# Supplementary Note: Side-Chain Swaps in a Nanobody Modelled Against Thioredoxin

## Starting design and its modelled pose

The target is thioredoxin, a small redox protein that reduces disulfide bonds in other proteins. The binder is a nanobody, and both chains are numbered sequentially as shown.

Target sequence: MIVNIKEIESENIDLAMKKSDKIIIDFFTKWCPSCRMVAMNLEEFEENHPEVLIIQIDAGEYKTLTDLYKVKTAPTLLFFKNGNYLDRHQGFIEAEEIASVFENNE

Starting binder sequence: QVQLVQSGGGLVQAGGSLRLSCAASVWLWGIPVMGWYRQAPGKQRELVADIDFDGDTDYADSGKGRFTISRDNAKNTVYLQMNRLKPEDTAVYYCHAYPWFAYGEDAWGQGTQVTVSS

Folding the sequences together gives this model.
């Protein structure tokens, strides 16, 4: 499931997180060609990994949240597994590499 | 709204130890930073320690080397271990959480008294 944080209520995000063992947070900005490419690669990844919850956050609109998650550049993906922070990736990433982050940290 | 429930605290002799606990009503995955603040009578509330979503910790100088913050994500709980306590550590201690995914406001625990006697 891919959701934009602006378009979903807190109760629904909480429910989705309780059902998902694997979570990706995608911090993006509006004028960012590489962010659009990563969003397409996340869609490709999600087709083969529908159990992963993907939360998309506009870093320009959510500056405090972006700073608290230590995101300095866009795009940045944060990876969580079983309630723990796993890893992050800054910049362009392909669907296969997205999948390998979970595999390398099993 | 995130709810934080504190436990621990009490009266202890100087040089003693205490462990404070803070349980959250939500999965900690969405809380980027949690921590502990304290307020002595007539003083401003001050940061004691915090812990980020990735496990990074920060400590105020007053407790550095004596205090340890930790989190157990499976139990939705953050701990503050306080060692070699001094009378100057006497205060009400508050658990704090930044807003869960920027929803709502900061959350605060109910407070617990820590009293360190000489």
């Amino acid at each position: 499931m891919i959701v934009n944080i602006k378009e979903i209520e807190s109760e629904n995000i909480d429910l989705a997180m309780k059902k998902s063992d694997k979570i990706i947070i995608d911090f993006f900005t509006k004028w960012c060609p590489s962010c659009r490419m990563v969003a397409m690669n996340l869609e490709e990844f999600e087709e083969n990994h529908p159990e992963v919850l993907i939360i998309q956050i506009d870093a320009g609109e959510y500056k405090t949240l972006t700073d608290l998650y230590k995101v300095k550049t866009a795009p940045t993906l944060l990876f969580f597994k079983n309630g723990n922070y796993l890893d992050r990736h800054q910049g362009f990433i392909e669907a296969e590499e997205i999948a390998s982050v979970f595999e390398n940290n099993e | 709204q995130v709810q934080l429930v504190q436990s621990g605290g009490g009266l202890v002799q100087a040089g003693g130890s205490l462990r404070l606990s803070c349980a959250a009503s939500v999965w900690l995955w969405g809380i980027p930073v949690m921590g502990w603040y304290r307020q002595a009578p007539g003083k401003q509330r001050e940061l004691v320690a915090d812990i980020d979503f990735d496990g990074d910790t920060d400590y105020a100088d007053s407790g550095k080397g004596r205090f340890t913050i930790s989190r157990d994500n499976a139990k939705n709980t953050v701990y503050l271990q306080m060692n070699r306590l001094k009378p100057e550590d006497t205060a009400v201690y508050y658990c704090h959480a930044y807003p869960w995914f920027a929803y709502g406001e900061d959350a605060w625990g109910q407070g617990t008294q820590v009293t360190v006697s000489s």

Every structure and every effect on binding described here was computed, not measured.

In the starting model, all three CDRs met the target. In CDR1, W27 lay against target K18, W29 against M17, I23 and G83, and P32 against L68 and Y69. The backbones of W29 and G30 hydrogen-bonded to Y69. In CDR2, F53 covered a patch formed by Y69, K70, L78, F80 and Y85, while D52, D54 and D56 formed salt bridges with K70. In CDR3, W100 and F101 met the nonpolar surface around I13 and M17, F101 also reached I5, I25 and I55, and the Y103 side chain hydrogen-bonded to the backbone of I5 and I8. Framework residue N73 contacted G83 and N84.

Each variant below was compared with the baseline, the best-ranked design at that point.

## 1. Positions 29, 32 and 56

The first variant combined W to S at position 29 and P to Q at position 32, both in CDR1, with D to V at position 56 in CDR2. It ranked far worse by the model, and the starting design remained the baseline. W29 and P32 had supplied nonpolar contacts, and D56 a salt bridge with target K70. The model gave no reliable placement for the variant, so its new contacts cannot be read. Placing polar glutamine beside L68 may have contributed, but the three swaps were not separated.

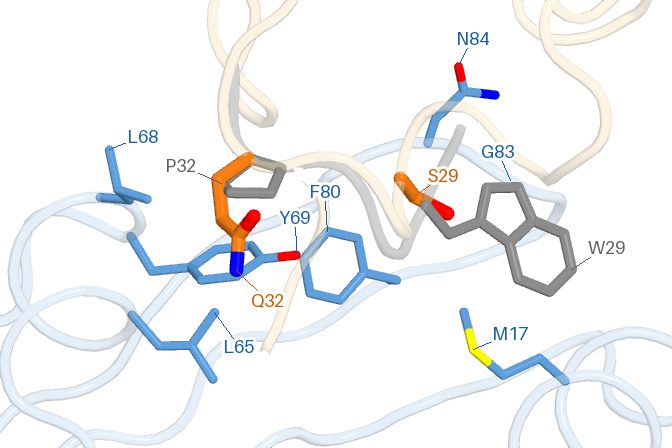
The swaps W29S and P32Q, with the variant laid onto the earlier design's pose; old side chains are gray, new ones orange, and target residues M17, L65, L68, Y69, F80, G83 and N84 blue. The close-ups each come from a single predicted structure, whose polar contacts are dashed; only those that persist from model to model count as bonds in the text.

## 2. Positions 27, 30 and 53

This variant carried W to S at position 27 and G to N at position 30 in CDR1, plus F to L at position 53 in CDR2. Predicted affinity fell far below that of the baseline, which was kept. Before the change, W27 touched K18, the G30 backbone hydrogen-bonded to Y69, and F53 covered the patch from Y69 to Y85. Afterward the binding pose was too uncertain to interpret. Leucine is smaller than phenylalanine and lacks its aromatic ring, which may have weakened the CDR2 contact, although the other two swaps could also have mattered.

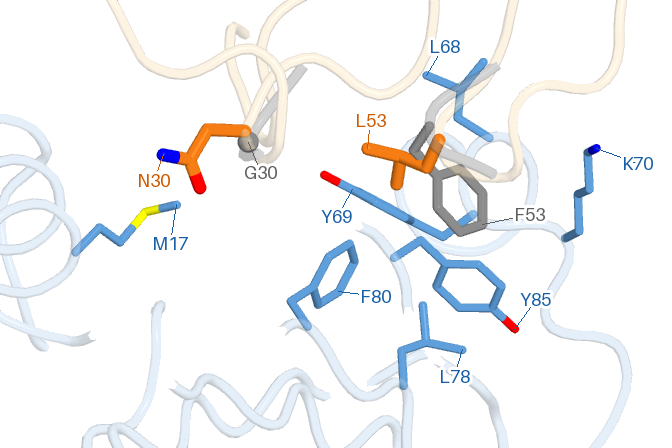
The swaps F53L and G30N, with the variant laid onto the earlier design's pose, near target residues M17, L68, Y69, K70, L78, F80 and Y85.

## 3. Positions 53, 101 and 103

Here F became M at position 53 in CDR2, while CDR3 took F to I at position 101 and Y to I at position 103. The model judged this variant much less likely to bind, so the baseline did not change. Two aromatic side chains in nonpolar surroundings had been replaced, along with a tyrosine whose side chain hydrogen-bonded to the backbone of I5 and I8. No dependable pose emerged. Loss of aromatic surface is a plausible reason, but the share of each swap is unknown.

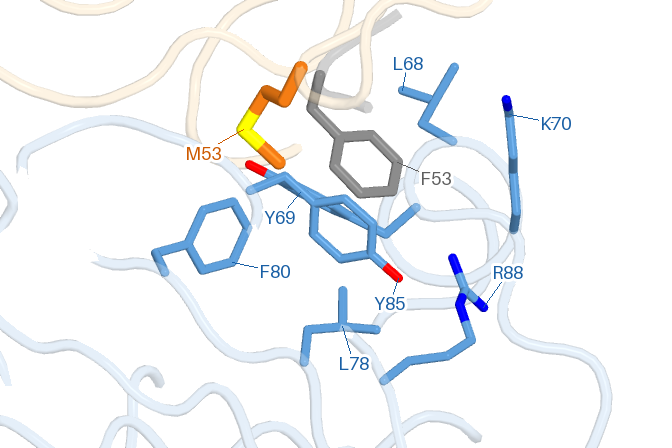
The swap F53M, with the variant laid onto the earlier design's pose, near target residues L68, Y69, K70, L78, F80, Y85 and R88.

## 4. Positions 27, 29 and 100

Three tryptophans were replaced: W to R at position 27 and W to S at position 29 in CDR1, and W to H at position 100 in CDR3. The variant ranked better by the model and became the new baseline. R27 lay along M17 and K18, and its side chain hydrogen-bonded to the backbone of N82. S29 kept its backbone hydrogen bond to Y69 and touched F80, but lost W29's contacts with M17, I23 and G83. H100 only grazed M17, where W100 had also met S10, I13 and D14. Elsewhere, the backbones of S25 and I31 gained hydrogen bonds to K18 and Y69. The new polar contacts may have outweighed the lost tryptophan surface, but the swaps cannot be credited separately.

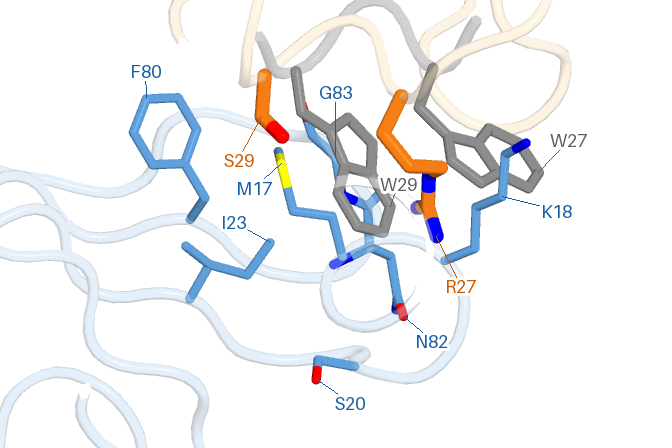
The swaps W29S and W27R near target residues M17, K18, S20, I23, F80, N82 and G83.

## 5. Position 53

A single swap was made in CDR2, F to L at position 53. It was predicted to be strongly harmful, and the baseline stood. F53 had rested against Y69, K70, F80 and Y85; L53 kept only Y69 and F80. R27 also lost its contact with K18 and its hydrogen bond to the backbone of N82, and I31 lost its backbone bond to Y69. With no other swap present, the drop belongs to this position, probably because leucine is smaller and not aromatic.

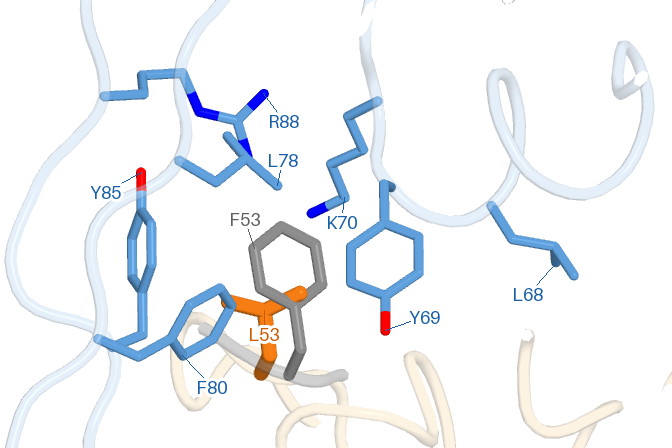
The swap F53L near target residues L68, Y69, K70, L78, F80, Y85 and R88.

## 6. Positions 31, 53 and 54

This variant joined I to V at position 31 in CDR1 with F to S at position 53 and D to N at position 54 in CDR2. By the model it ranked far lower than the baseline, which was retained. The I31 backbone had bonded to Y69, F53 had covered the neighboring patch, and D54 had paired its negative charge with K70. The variant's pose could not be trusted. Small, polar serine is a poor substitute for phenylalanine on a largely nonpolar patch, which may explain part of the loss.

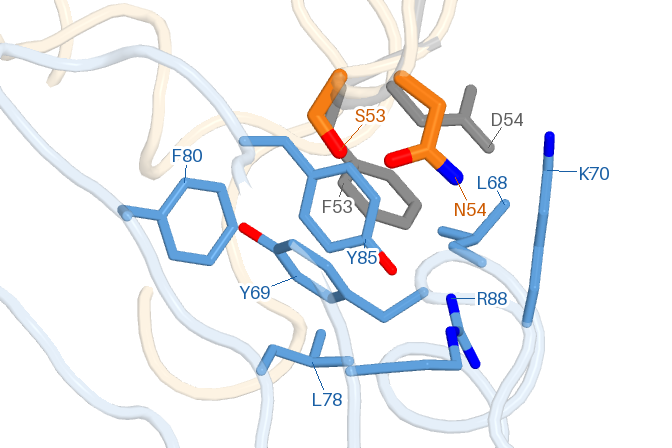
The swaps F53S and D54N, with the variant laid onto the earlier design's pose, near target residues L68, Y69, K70, L78, F80, Y85 and R88.

## 7. Position 32

In CDR1, P became L at position 32. Predicted affinity fell by a large margin, so the baseline was unchanged. P32 had touched L65, L68 and Y69, and L32 kept the last two. H100 gained contact with Y69, including a hydrogen bond, but S25 lost its backbone bond to K18 and S29 its backbone bond to Y69. Both side chains are nonpolar, so lost greasiness does not account for the result; leucine's larger size may suit the spot less well.

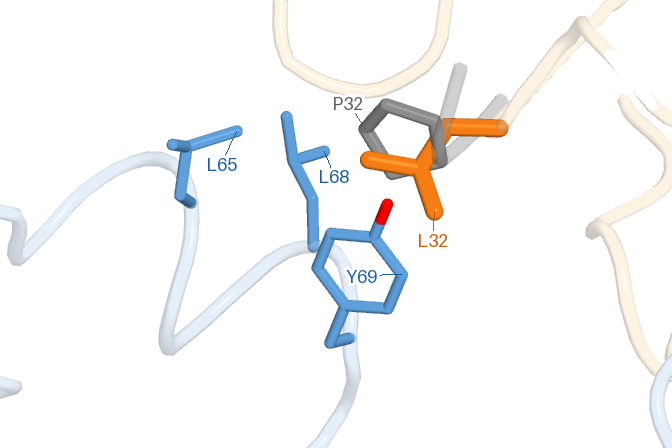
The swap P32L near target residues L65, L68 and Y69.

## 8. Position 32

The same CDR1 site was then changed from P to I at position 32. This variant, too, was far less likely to bind, by the model, and the baseline held. Proline's contacts with L65, L68 and Y69 could not be compared with isoleucine's, because the predicted pose was unreliable. Isoleucine is also nonpolar but bulkier than proline, so a size mismatch is again possible.

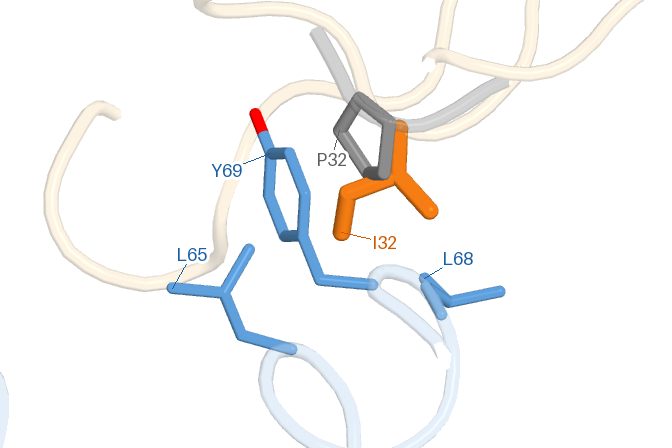
The swap P32I, with the variant laid onto the earlier design's pose, near target residues L65, L68 and Y69.

## 9. Positions 53, 54 and 103

This variant took F to Y at position 53 and D to R at position 54 in CDR2, and Y to W at position 103 in CDR3. It ranked worse, though not drastically so, and was not carried forward. Y53 kept Y69, F80 and Y85, added L78, and its side chain hydrogen-bonded to R88 and the backbone of Y69. R54 lost the salt bridge with K70 and sat near R88. W103 touched S10 and E11 but gave up Y103's hydrogen bond to D14. Like charges at R54 and R88 may have hurt, although the swaps came together.

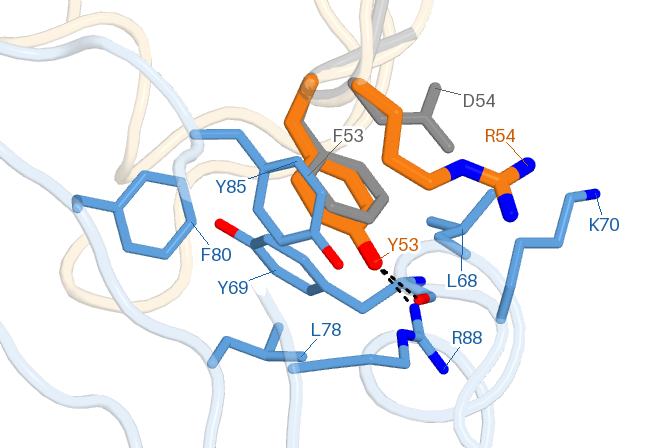
The swaps F53Y and D54R near target residues L68, Y69, K70, L78, F80, Y85 and R88.

## 10. Position 29

One CDR1 residue was changed, S to V at position 29. The model ranked this variant higher, and it became the new baseline. S29 had touched F80; V29 touched F80, M17, I23 and G83, and kept the backbone hydrogen bond to Y69. R27 lost its bond to the backbone of N82, and N73 its contact with N84. The likely gain is that valine offers this mostly nonpolar pocket a larger, nonpolar side chain than serine.

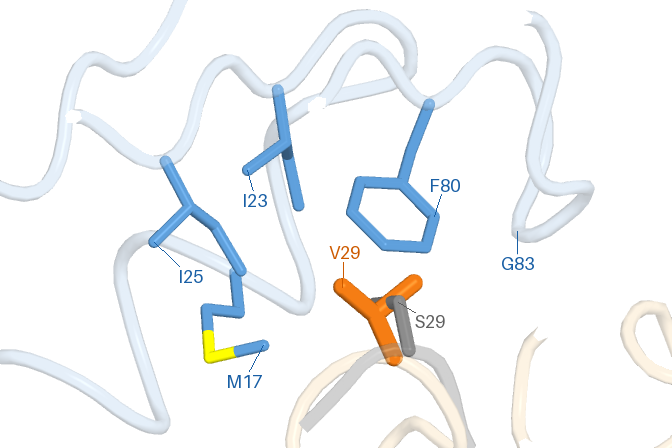
The swap S29V near target residues M17, I23, I25, F80 and G83.

## 11. Position 103

In CDR3, Y became L at position 103. The swap was predicted to be harmless, ranking about level with the baseline, which stayed in place. Y103 had contacted S10 and D14, with a hydrogen bond to D14; L103 kept only S10. That polar contact therefore seems to contribute little in the model.

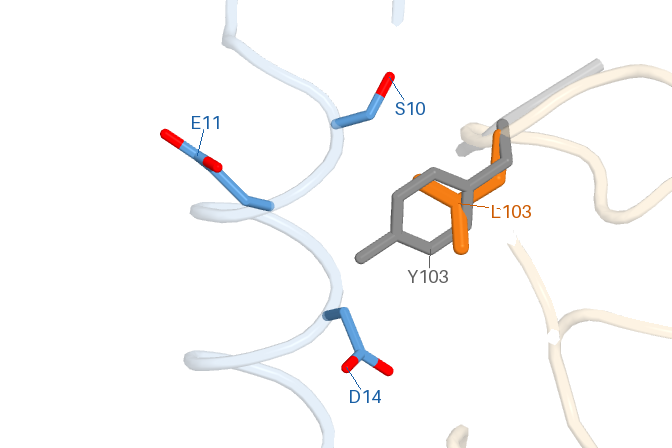
The swap Y103L near target residues S10, E11 and D14.

## 12. Positions 29, 32 and 99

CDR1 took V to L at position 29 and P to Q at position 32, while CDR3 took P to Y at position 99. The variant ranked far worse by the model, leaving the baseline as it was. L29 kept M17, I23, F80 and its backbone bond to Y69, but not G83. Q32 retained all three of proline's neighbors and added a hydrogen bond to Y69, and Y99 gained one to D14. G30 lost its backbone bond to Y69, and F101 its contact with I25. These modest losses do not clearly explain so large a drop, and no single swap can be blamed.

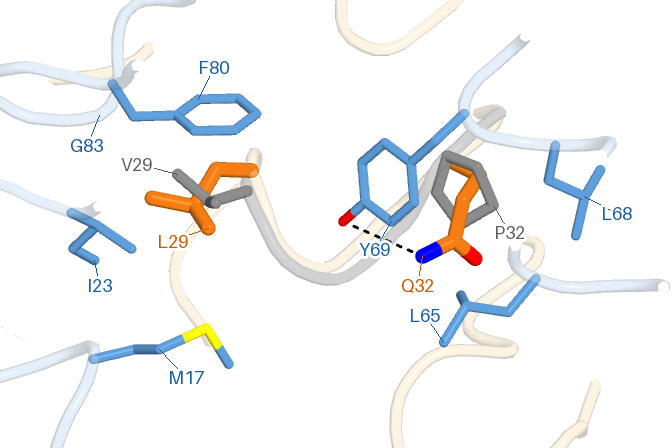
The swaps V29L and P32Q near target residues M17, I23, L65, L68, Y69, F80 and G83.

## 13. Position 33

The next variant held one CDR1 swap, V to L at position 33. It was predicted to be harmful, and the baseline was kept. Both V33 and L33 only grazed L68, while the R27 side chain gained a hydrogen bond to the backbone of M17. The contacts offer no explanation for the lower rank.

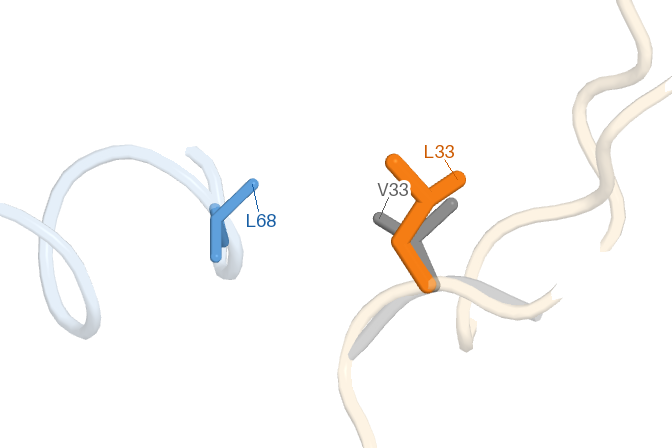
The swap V33L near target residue L68.

## 14. Positions 30, 32 and 98

This variant combined G to N at position 30 and P to A at position 32 in CDR1 with Y to V at position 98 in CDR3. Its predicted affinity was far lower, and the baseline did not move. The whole pose shifted. N30 lost the backbone bond to Y69, A32 touched L68 but no longer L65 or Y69, and V98 still met L68. H100 gained contacts with M17 and Y69, while R27 and V29 both lost M17. Alanine may be too small to replace proline here, though the other swaps confound that reading.

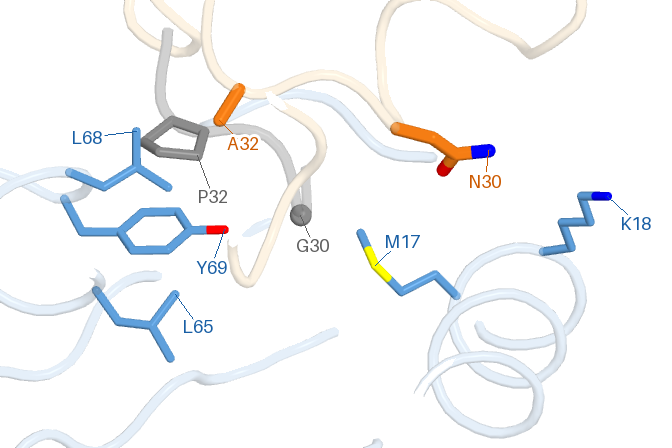
The swaps P32A and G30N near target residues M17, K18, L65, L68 and Y69.

## 15. Position 32

P was replaced by F at position 32 in CDR1. The model ranked the variant far lower, so the baseline remained. F32 lost L65 and L68 and made only slight contact with Y69. R27 gained a salt bridge with D21, yet R27 and V29 both lost M17, and S25 lost its backbone bond to K18. Phenylalanine is probably too large for the space proline had filled.

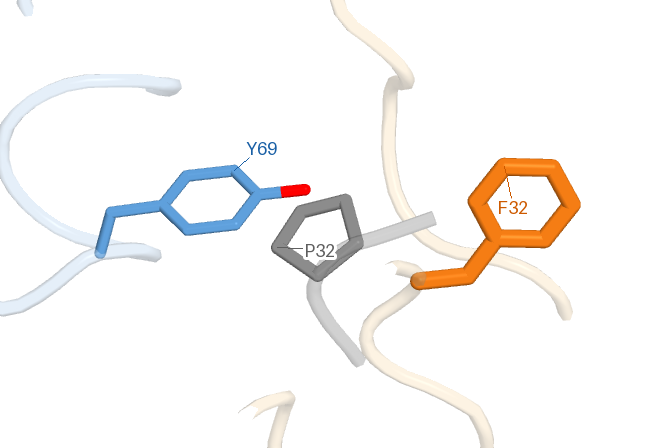
The swap P32F near target residue Y69, with the old binder laid onto the new pose.

## 16. Positions 27, 29 and 101

R to T at position 27 and V to Q at position 29 in CDR1 were paired with F to W at position 101 in CDR3. This variant ranked far worse by the model and was set aside in favor of the baseline. R27 had lain along M17 and K18, V29 in its nonpolar pocket, and F101 among I5, M17, I25, I55, I57, L65 and Y69. The new arrangement could not be predicted with confidence. Polar glutamine in place of valine may have been one cost, but the swaps were not tested apart.

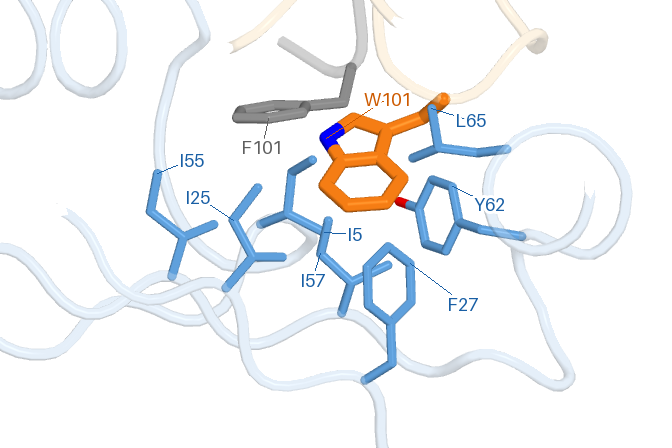
The swap F101W, with the variant laid onto the earlier design's pose, near target residues I5, I25, F27, I55, I57, Y62 and L65.

## 17. Position 98

In CDR3, Y became D at position 98. Predicted binding was essentially unchanged, and the baseline was retained. Y98 had rested on L68, which D98 merely brushed. Since losing that contact cost little, the site appears to be peripheral in the model.

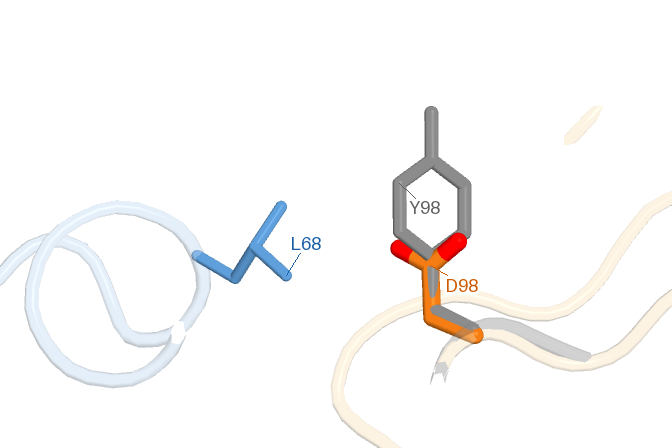
The swap Y98D near target residue L68.

## 18. Position 56

D was changed to Y at position 56 in CDR2. The variant ranked on a par with the baseline, which again stayed. D56 had formed a salt bridge with K70, whereas Y56 made only faint contact with it. D52 and D54 also pair with K70 in the baseline, which may explain why this loss was tolerated.

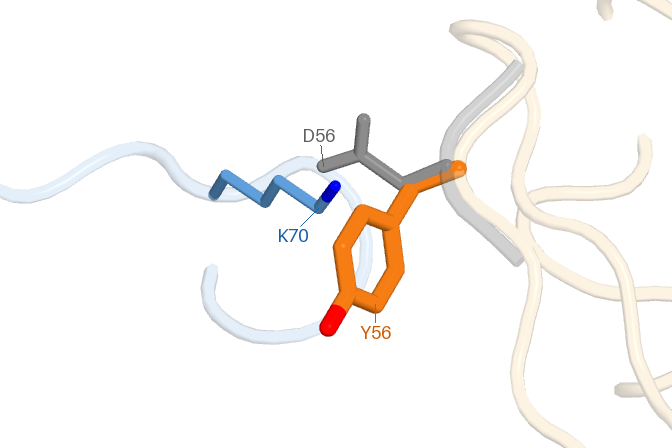
The swap D56Y near target residue K70.

## Final design

The best-ranked design was the variant from section 10, which carries R27, V29 and H100 in place of the three original tryptophans. The model ranked it far better than the starting design, with a confident interface.

Final binder sequence: QVQLVQSGGGLVQAGGSLRLSCAASVRLVGIPVMGWYRQAPGKQRELVADIDFDGDTDYADSGKGRFTISRDNAKNTVYLQMNRLKPEDTAVYYCHAYPHFAYGEDAWGQGTQVTVSS

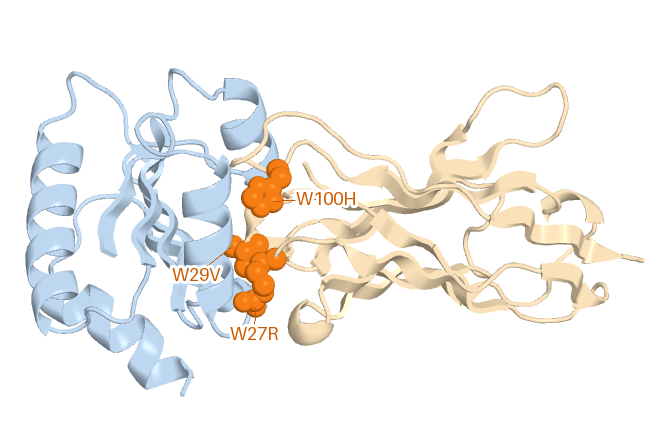
The whole final complex, with the target pale blue, the binder pale orange, and the side chains that differ from the start shown as orange spheres.

## What this target wants from a binder

The predictions favor a compact, nonpolar CDR1 against thioredoxin. At position 29, valine suits the pocket of M17, I23, F80 and G83 better than serine does; leucine and glutamine appeared only in combinations that ranked far worse. Position 32 favors proline beside L65, L68 and Y69. Leucine, isoleucine and phenylalanine each ranked far worse alone, as did the combinations containing glutamine or alanine.

Position 53 calls for a large aromatic side chain over Y69, K70, F80 and Y85. Leucine alone was strongly harmful, and methionine and serine appeared only in failed combinations. Tyrosine kept most of the contacts, but in a variant that ranked worse overall. F101 fills a broad nonpolar surface and is best kept, though its replacements were never tested alone.

Near K70, negative charge looks suitable, and some of it is dispensable: D56 could be replaced, D54 was changed only alongside other residues, and D52 was never tested. Positive charge near R88 is better avoided, with the same caution about combined swaps. Arginine at 27 and histidine at 100 belong to a favorable set, but their separate effects are unknown.

Positions 98 and 103 tolerated the single swaps tried, so they seem freer to vary. Position 33 did not welcome leucine, for reasons the contacts leave open.